The target is the lipoyl-binding domain of the glycine cleavage system H protein from Nostoc sp. The site is a patch of beta strands and adjoining loop residues, where acidic side chains sit beside a few hydrophobic ones.

Target sequence: IATIGITEFAVDQLGDVVFLELPDIGDLLTKGDTFGSIESVKAVENLNAPITGTVVERNEILVESPEAVADDPYGEGWFLKVR

The binder is a nanobody, which starts as: EVQLVESGGGLVQPGGSLRLSCAASGRTSSIVSMAWYRQAPGKGRELVAGINSGGKTDYADSVKGRFTISRDNAKNTLYLQMNSLRPEDTAVYYCAASEYFLTRERFGSERLYNYWGQGTLVTVSS

This is the structural model for those sequences.
């Protein structure tokens, strides 16, 4: 089980996050393919899969409150858990 | 740049079917999400259906169960199969493409689509 969060991505100018697009539980990620996007007040950025695997957990608290993605990028700010 | 060309519009009787195609050309590797929009006379442009590179789709409530969006990645072509057509489906149908990964909540966000076709007219009338 691997955890994917914002720390897997080089987002230099991430401002306040207003929307987070994530795949559903059961979706297959393929390394290098776009799997989601993040929108801040400055820009929309695509999220490319850092690994291949199947989504087994999705952080619903973060999807509901996307501004929290920057608060704890190593802890509560995770996006997905992938097998 | 990306160019989108729609085809398949025409006159059809209520209850009939049409299949729309949208051929994408140019820098098609930048396309991550695509959608069909439509604009009826005197109305604003509205989402009909969307699809992303992960294969996720969504539909306007008014077309669910009657329309099917699909994409042939090898041909860079987007399709809309329209069944059980009604007079209220009469509109100019537009193909749109986005460089961003969109899902259900954002397929209808017109501002996020980078490229638009010229439109194809569908008329449903007896």

All structures and binding effects described here are computed predictions, and none has been measured. Residues are numbered sequentially along each chain, without an antibody numbering scheme. Each candidate is made from the best design so far, called the template, and compared with it.

In the starting model, the binder's CDR3 loop supplies most of the interface. It meets target F19, F35 and V44, hydrogen bonds to target S37 and N46, and pairs arginines with target D24 and E39. CDR2 contributes a lysine, K56.

The first candidate, K56R, ranks about the same as the starting design. The lysine forms salt bridges with target D24 and D27, and arginine keeps them while adding some packing against D24. Either positive side chain seems to suit this acidic spot, and the template keeps lysine.

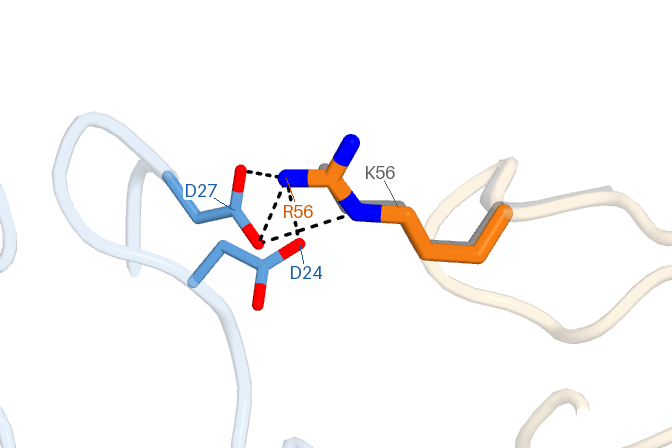
K56R beside target D24 and D27, with the old side chain in gray, the new one in orange and target residues in blue. These views use one predicted model apiece and draw its polar contacts as dashes; only those that persist from model to model count as bonds in the text.

In CDR3, E99N is expected to make little difference. Position 99 has a backbone hydrogen bond with target N46, which survives the move to a shorter, neutral side chain. Binder R106 stops packing against target E21, at no evident cost.

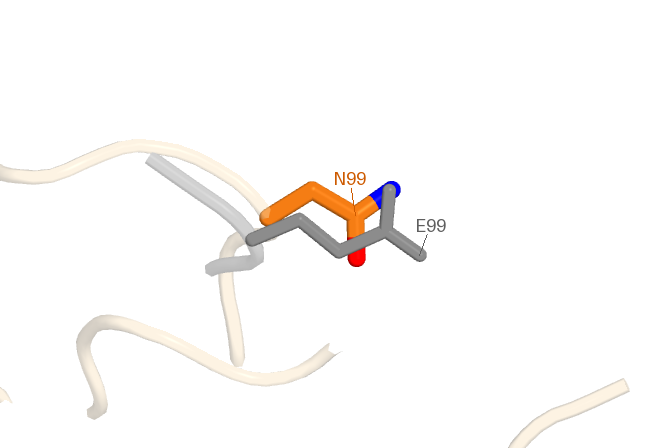
E99N, with no target residue near enough to be drawn.

E99Q also ranks level with the template. Glutamine keeps the length of glutamate and drops its charge, and the backbone bond to target N46 remains. The charge here appears unimportant.

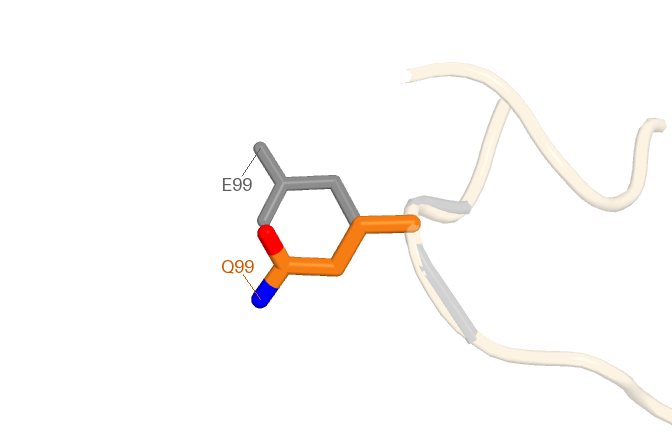
E99Q, with no target residue close enough to show.

T103R, in CDR3, is predicted to stabilize the complex. Threonine packs against target E21 and hydrogen bonds to it. Arginine keeps the packing and reaches farther, hydrogen bonding to the backbone of target L22 and forming a salt bridge with target D24.

There are trade-offs: binder R103 and R104 both lie near the like charge of target R58, binder K56 loses its bridge to D24, and binder R106 no longer packs against E21. The new hold on the target loop apparently outweighs these, and T103R joins the template.

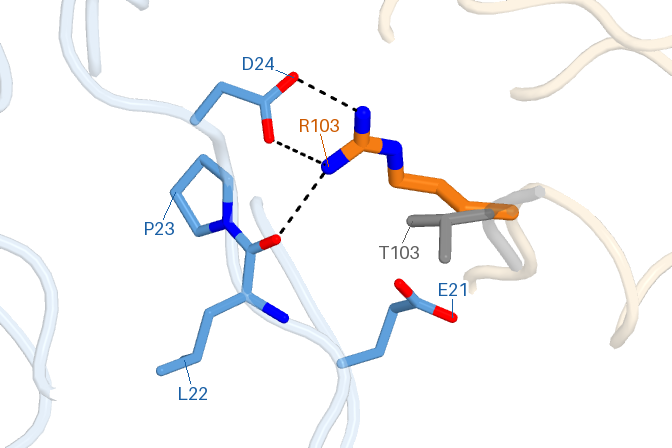
T103R with target E21, L22, P23 and D24.

Next door, L102N ranks far worse. The leucine only grazes target E21, yet with asparagine the binder cannot be placed reliably on the target. So light a contact does not explain the loss. Leucine may help hold CDR3 in shape, and it stays.

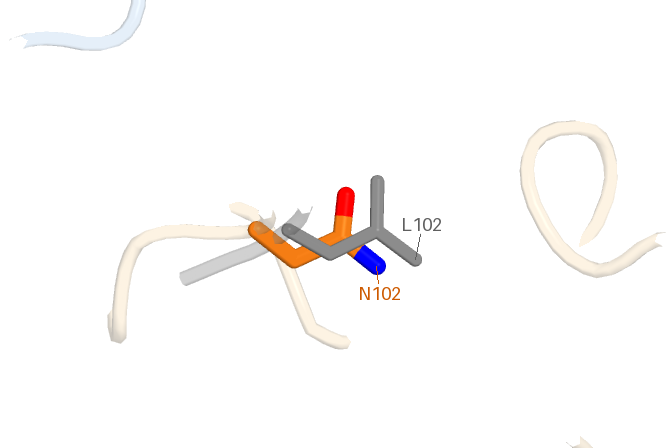
L102N, with no target residue within drawing distance.

Combining Y100R with R103T is expected to hurt badly, and no dependable model of the complex emerges. In the template, Y100 of CDR3 rests against target V44, while R103 engages target L22 and D24. Undoing T103R probably accounts for some of the loss, but the starting design docks with threonine there. That points to Y100R, which swaps an aromatic ring for a charge beside a hydrophobic valine. Neither mutation is kept.

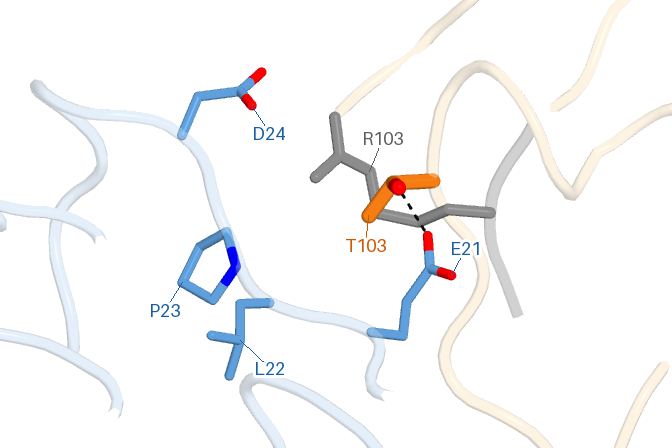
R103T with target E21, L22, P23 and D24.

R104H, in CDR3, leaves the ranking essentially unchanged. Histidine gives up the salt bridge to target D24 and merely brushes target E21, but it also removes the like-charge contact with target R58. Meanwhile binder K56 regains D24, and binder V32 settles against target T34. These changes may cancel out, and R104 stays.

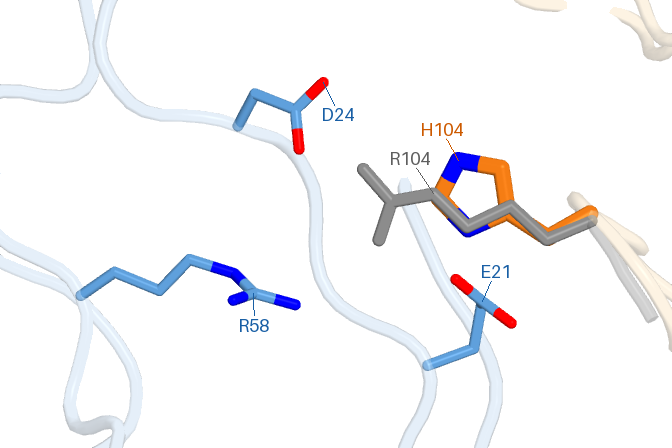
R104H with target E21, D24 and R58.

Farther along CDR3, R106M is predicted to destabilize the complex severely. Arginine lies against target F19 and ends in a salt bridge with target E39. Methionine could in principle offer similar packing, but it has no charge, and the candidate has no credible binding arrangement. The positive tip is probably an important part of what anchors this loop.

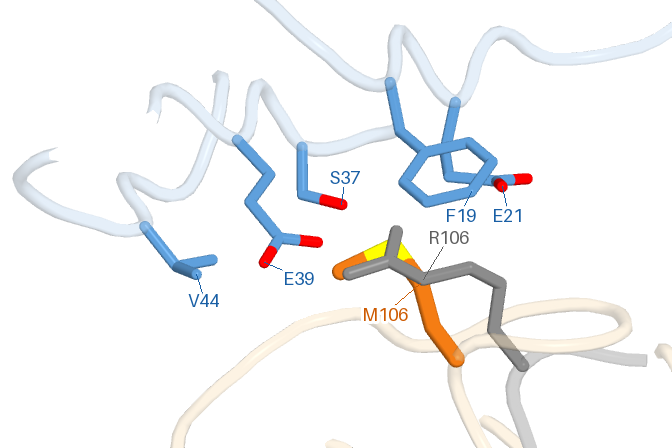
R106M among target F19, E21, S37, E39 and V44.

The neighboring mutation E105G ranks worse. Glutamate only skims target F19 in this template, and glycine makes no lasting contact, although binder K56 recovers its bridge to target D24. The contacts say little about the decline. One possibility is that glycine makes CDR3 too flexible.

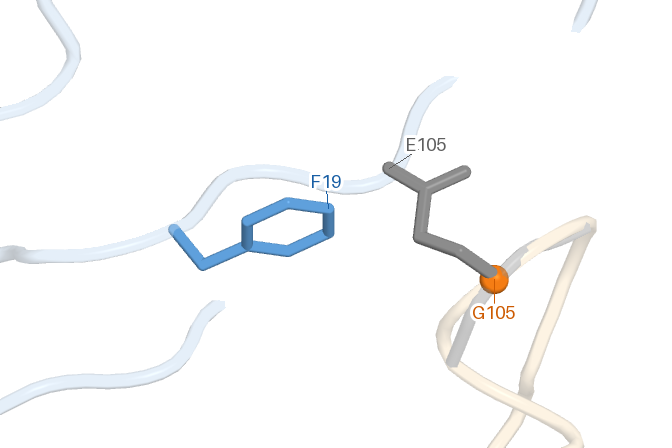
E105G beside target F19.

Over in CDR2, G54L is expected to help. Glycine has no persistent contact with the target, whereas leucine packs against target F35. Binder V32 also comes to rest on target T34, and binder K56 again bridges to target D24. Covering an aromatic ring with a hydrophobic side chain is a plausible source of the gain. The template now carries G54L and T103R.

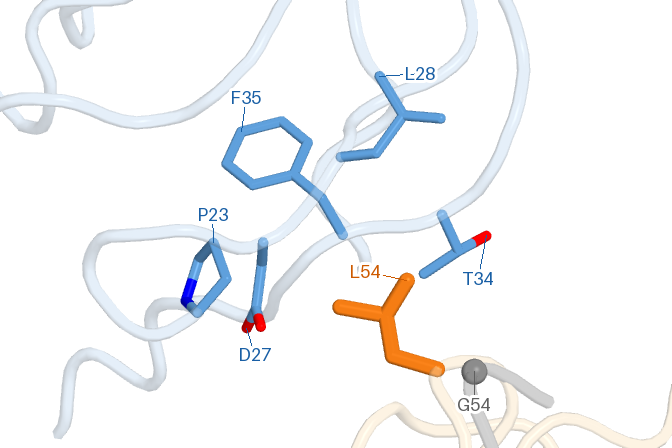
G54L with target P23, D27, L28, T34 and F35.

V32K, in CDR1, ranks on a par with this new template. Lysine packs against target T34 as valine does, presumably through its hydrocarbon stem, and its charge finds no partner. Binder R103 loses its packing against target E21. The candidate is set aside.

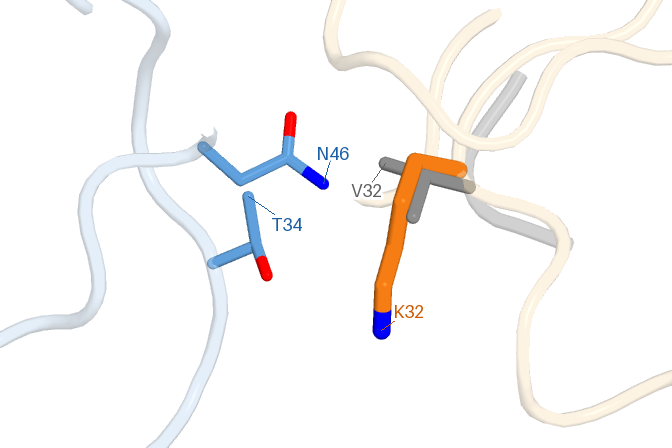
V32K near target T34 and N46.

R111N is predicted to destabilize the complex slightly. This CDR3 arginine forms a salt bridge with target E39, while asparagine makes no sustained contact. The effect may be small because binder R106 also pairs with E39. The template is unchanged.

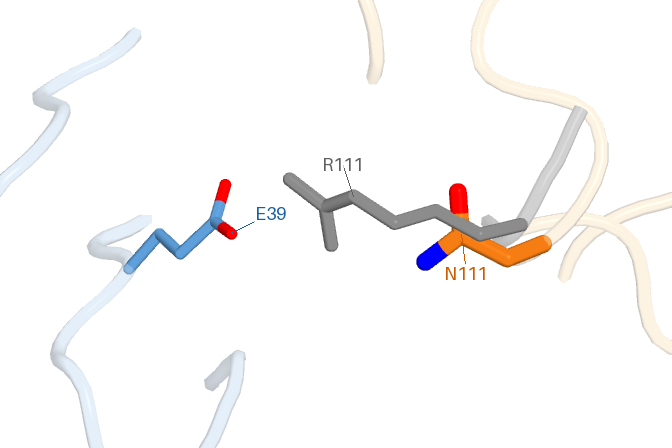
R111N with target E39.

With E99H, the ranking hardly moves. Histidine preserves the backbone hydrogen bond to target N46, though binder V32 slips off target T34. As with asparagine and glutamine, the backbone at position 99 seems to matter more than the side chain.

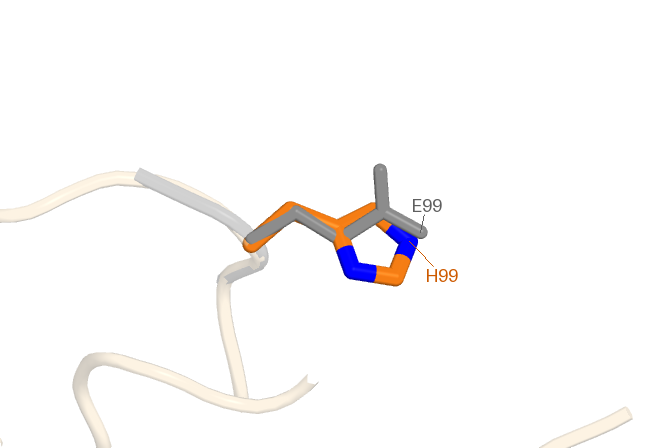
E99H, with no target residue close enough to appear.

F101Q ranks far worse than the template. This CDR3 phenylalanine nestles against target E21, T34, F35 and G36, and makes backbone hydrogen bonds with target S37 and N46. Glutamine keeps those bonds, still touches T34 and G36, and even adds a hydrogen bond to the T34 backbone. However, it loses the packing against E21 and F35, and binder V32 parts from T34. An extra polar bond appears to be a poor substitute for a broad hydrophobic ring.

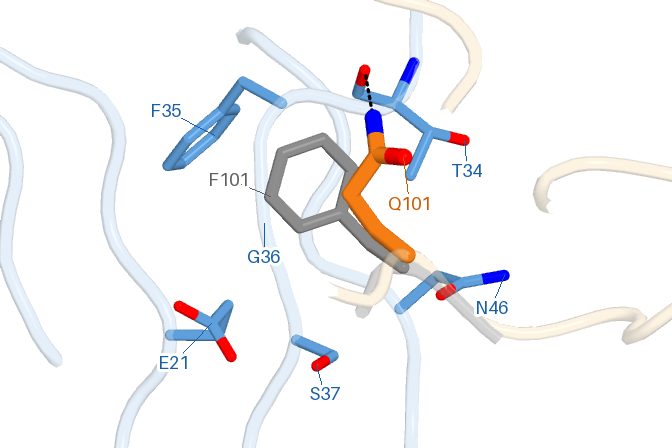
F101Q among target E21, T34, F35, G36, S37 and N46.

Together, V32K and S53N are expected to help slightly. Lysine takes over valine's packing against target T34. In CDR2, serine hardly reaches T34, whereas the longer asparagine hydrogen bonds to its backbone. Since V32K alone is neutral on the same template, S53N is the likelier source of the gain, although it may depend on the lysine. Both mutations enter the template.

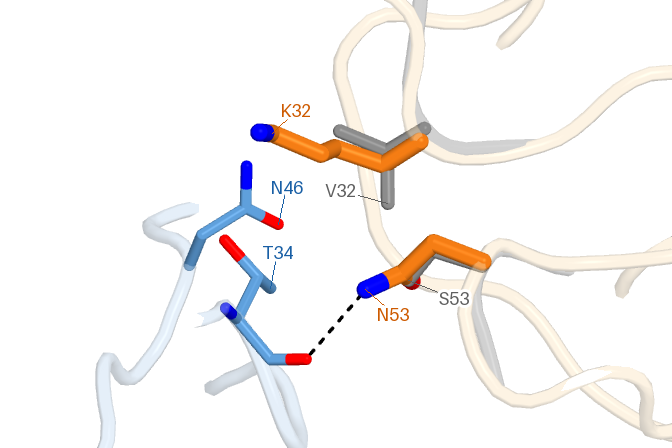
V32K and S53N with target T34 and N46.

R111S is expected to neither help nor hurt. Serine loses the salt bridge to target E39 and puts nothing in its place. The bridge therefore looks dispensable here, and its loss alone is unlikely to explain the small penalty for R111N.

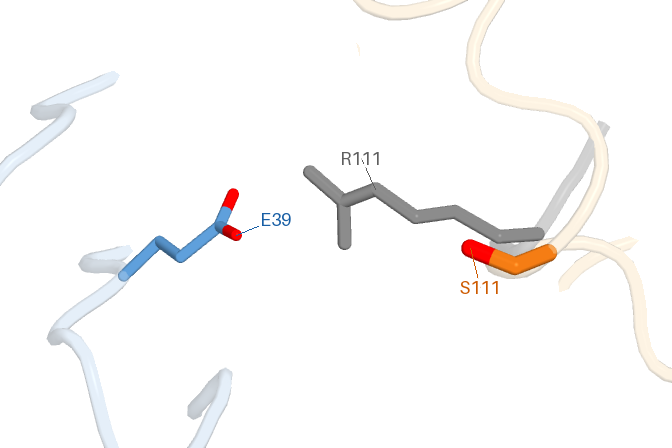
R111S with target E39.

R111K likewise ranks about even. Lysine keeps the positive charge but holds no regular contact with target E39. Position 111 seems fairly tolerant, and with no gain from a swap, arginine stays.

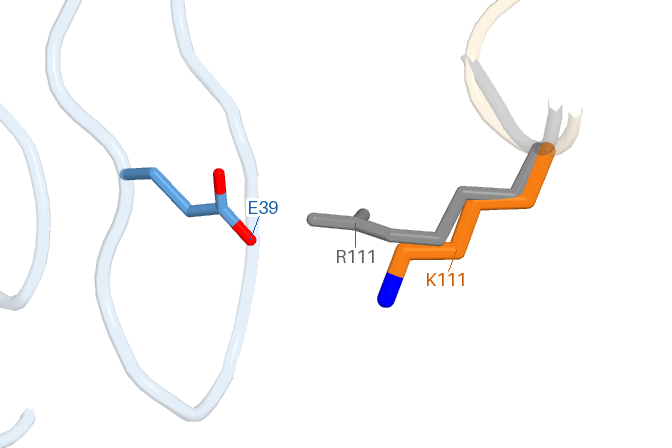
R111K with target E39.

For R103N, the predicted stability of the complex is about the same. Arginine's salt bridge to target D24 and its bond to the target L22 backbone give way to a hydrogen bond with D24 and packing against target E21. The like-charge contact with target R58 disappears. Elsewhere, binder K56 gains packing against target D27, and binder R106 loses a hydrogen bond to target S37.

Both arginine and asparagine reach D24, which the original threonine does not, so that reach may count for more than charge. The template keeps R103.

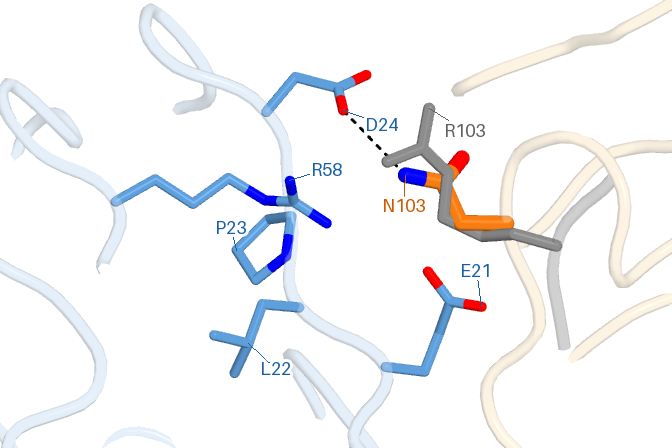
R103N with target E21, L22, P23, D24 and R58.

F101M is predicted to destabilize the complex. Methionine retains the backbone bonds and the packing against target T34, F35 and G36, but loses target E21. Binder N53 also loses its bond to the T34 backbone, while binder E105 gains packing against target F19. The penalty is milder than for glutamine, though on a different template, which suggests that a hydrophobic chain does part of the job and the aromatic ring does it better.

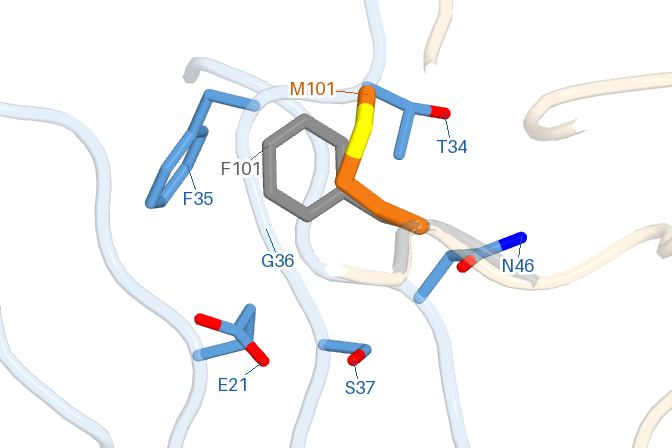
F101M among target E21, T34, F35, G36, S37 and N46.

The best design overall carries V32K, S53N, G54L and T103R. It ranks far better than the starting nanobody, and its interface is predicted with moderate confidence.

Final sequence: EVQLVESGGGLVQPGGSLRLSCAASGRTSSIKSMAWYRQAPGKGRELVAGINNLGKTDYADSVKGRFTISRDNAKNTLYLQMNSLRPEDTAVYYCAASEYFLRRERFGSERLYNYWGQGTLVTVSS

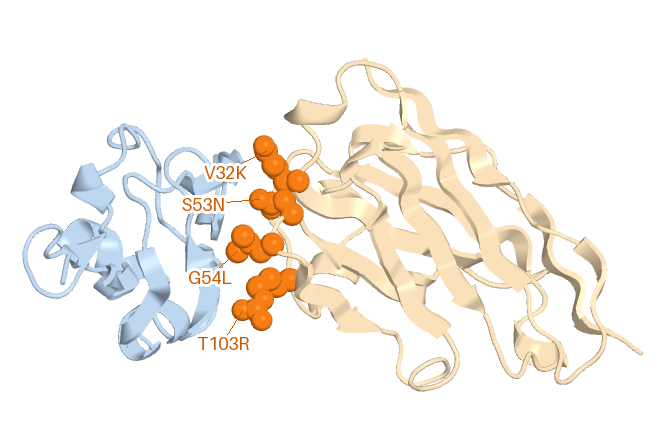
The whole final complex, with the target in pale blue, the binder in pale orange and the side chains that differ from the start as orange spheres.

The predictions favor a binder that covers this target's hydrophobic spots and meets the surrounding acids with positive or polar side chains. CDR3 carries the interface. Binder position 101 does best with an aromatic ring against target E21, T34, F35 and G36, and position 106 with an arginine that lies on target F19 and, in the final model, bridges to target E21 and E39. Tyrosine at 100, against target V44, is probably worth keeping too.

Around that core, the models prefer a hydrophobic side chain at binder position 54 for target F35, and arginine or asparagine at 103 to reach target D24. Lysine and arginine serve equally at 56, beside target D24 and D27. Asparagine at 53, tested alongside lysine at 32, seems to add a little through the target T34 backbone. Binder positions 32, 99, 104 and 111 accept the replacements tried with little or no predicted cost.

The changes the predictions warn against are removing the binder's ring at 101 or its charge at 106, and probably placing a charge at 100. They also disfavor asparagine in place of binder L102 and glycine in place of binder E105, even though both original residues make only light contact with the target.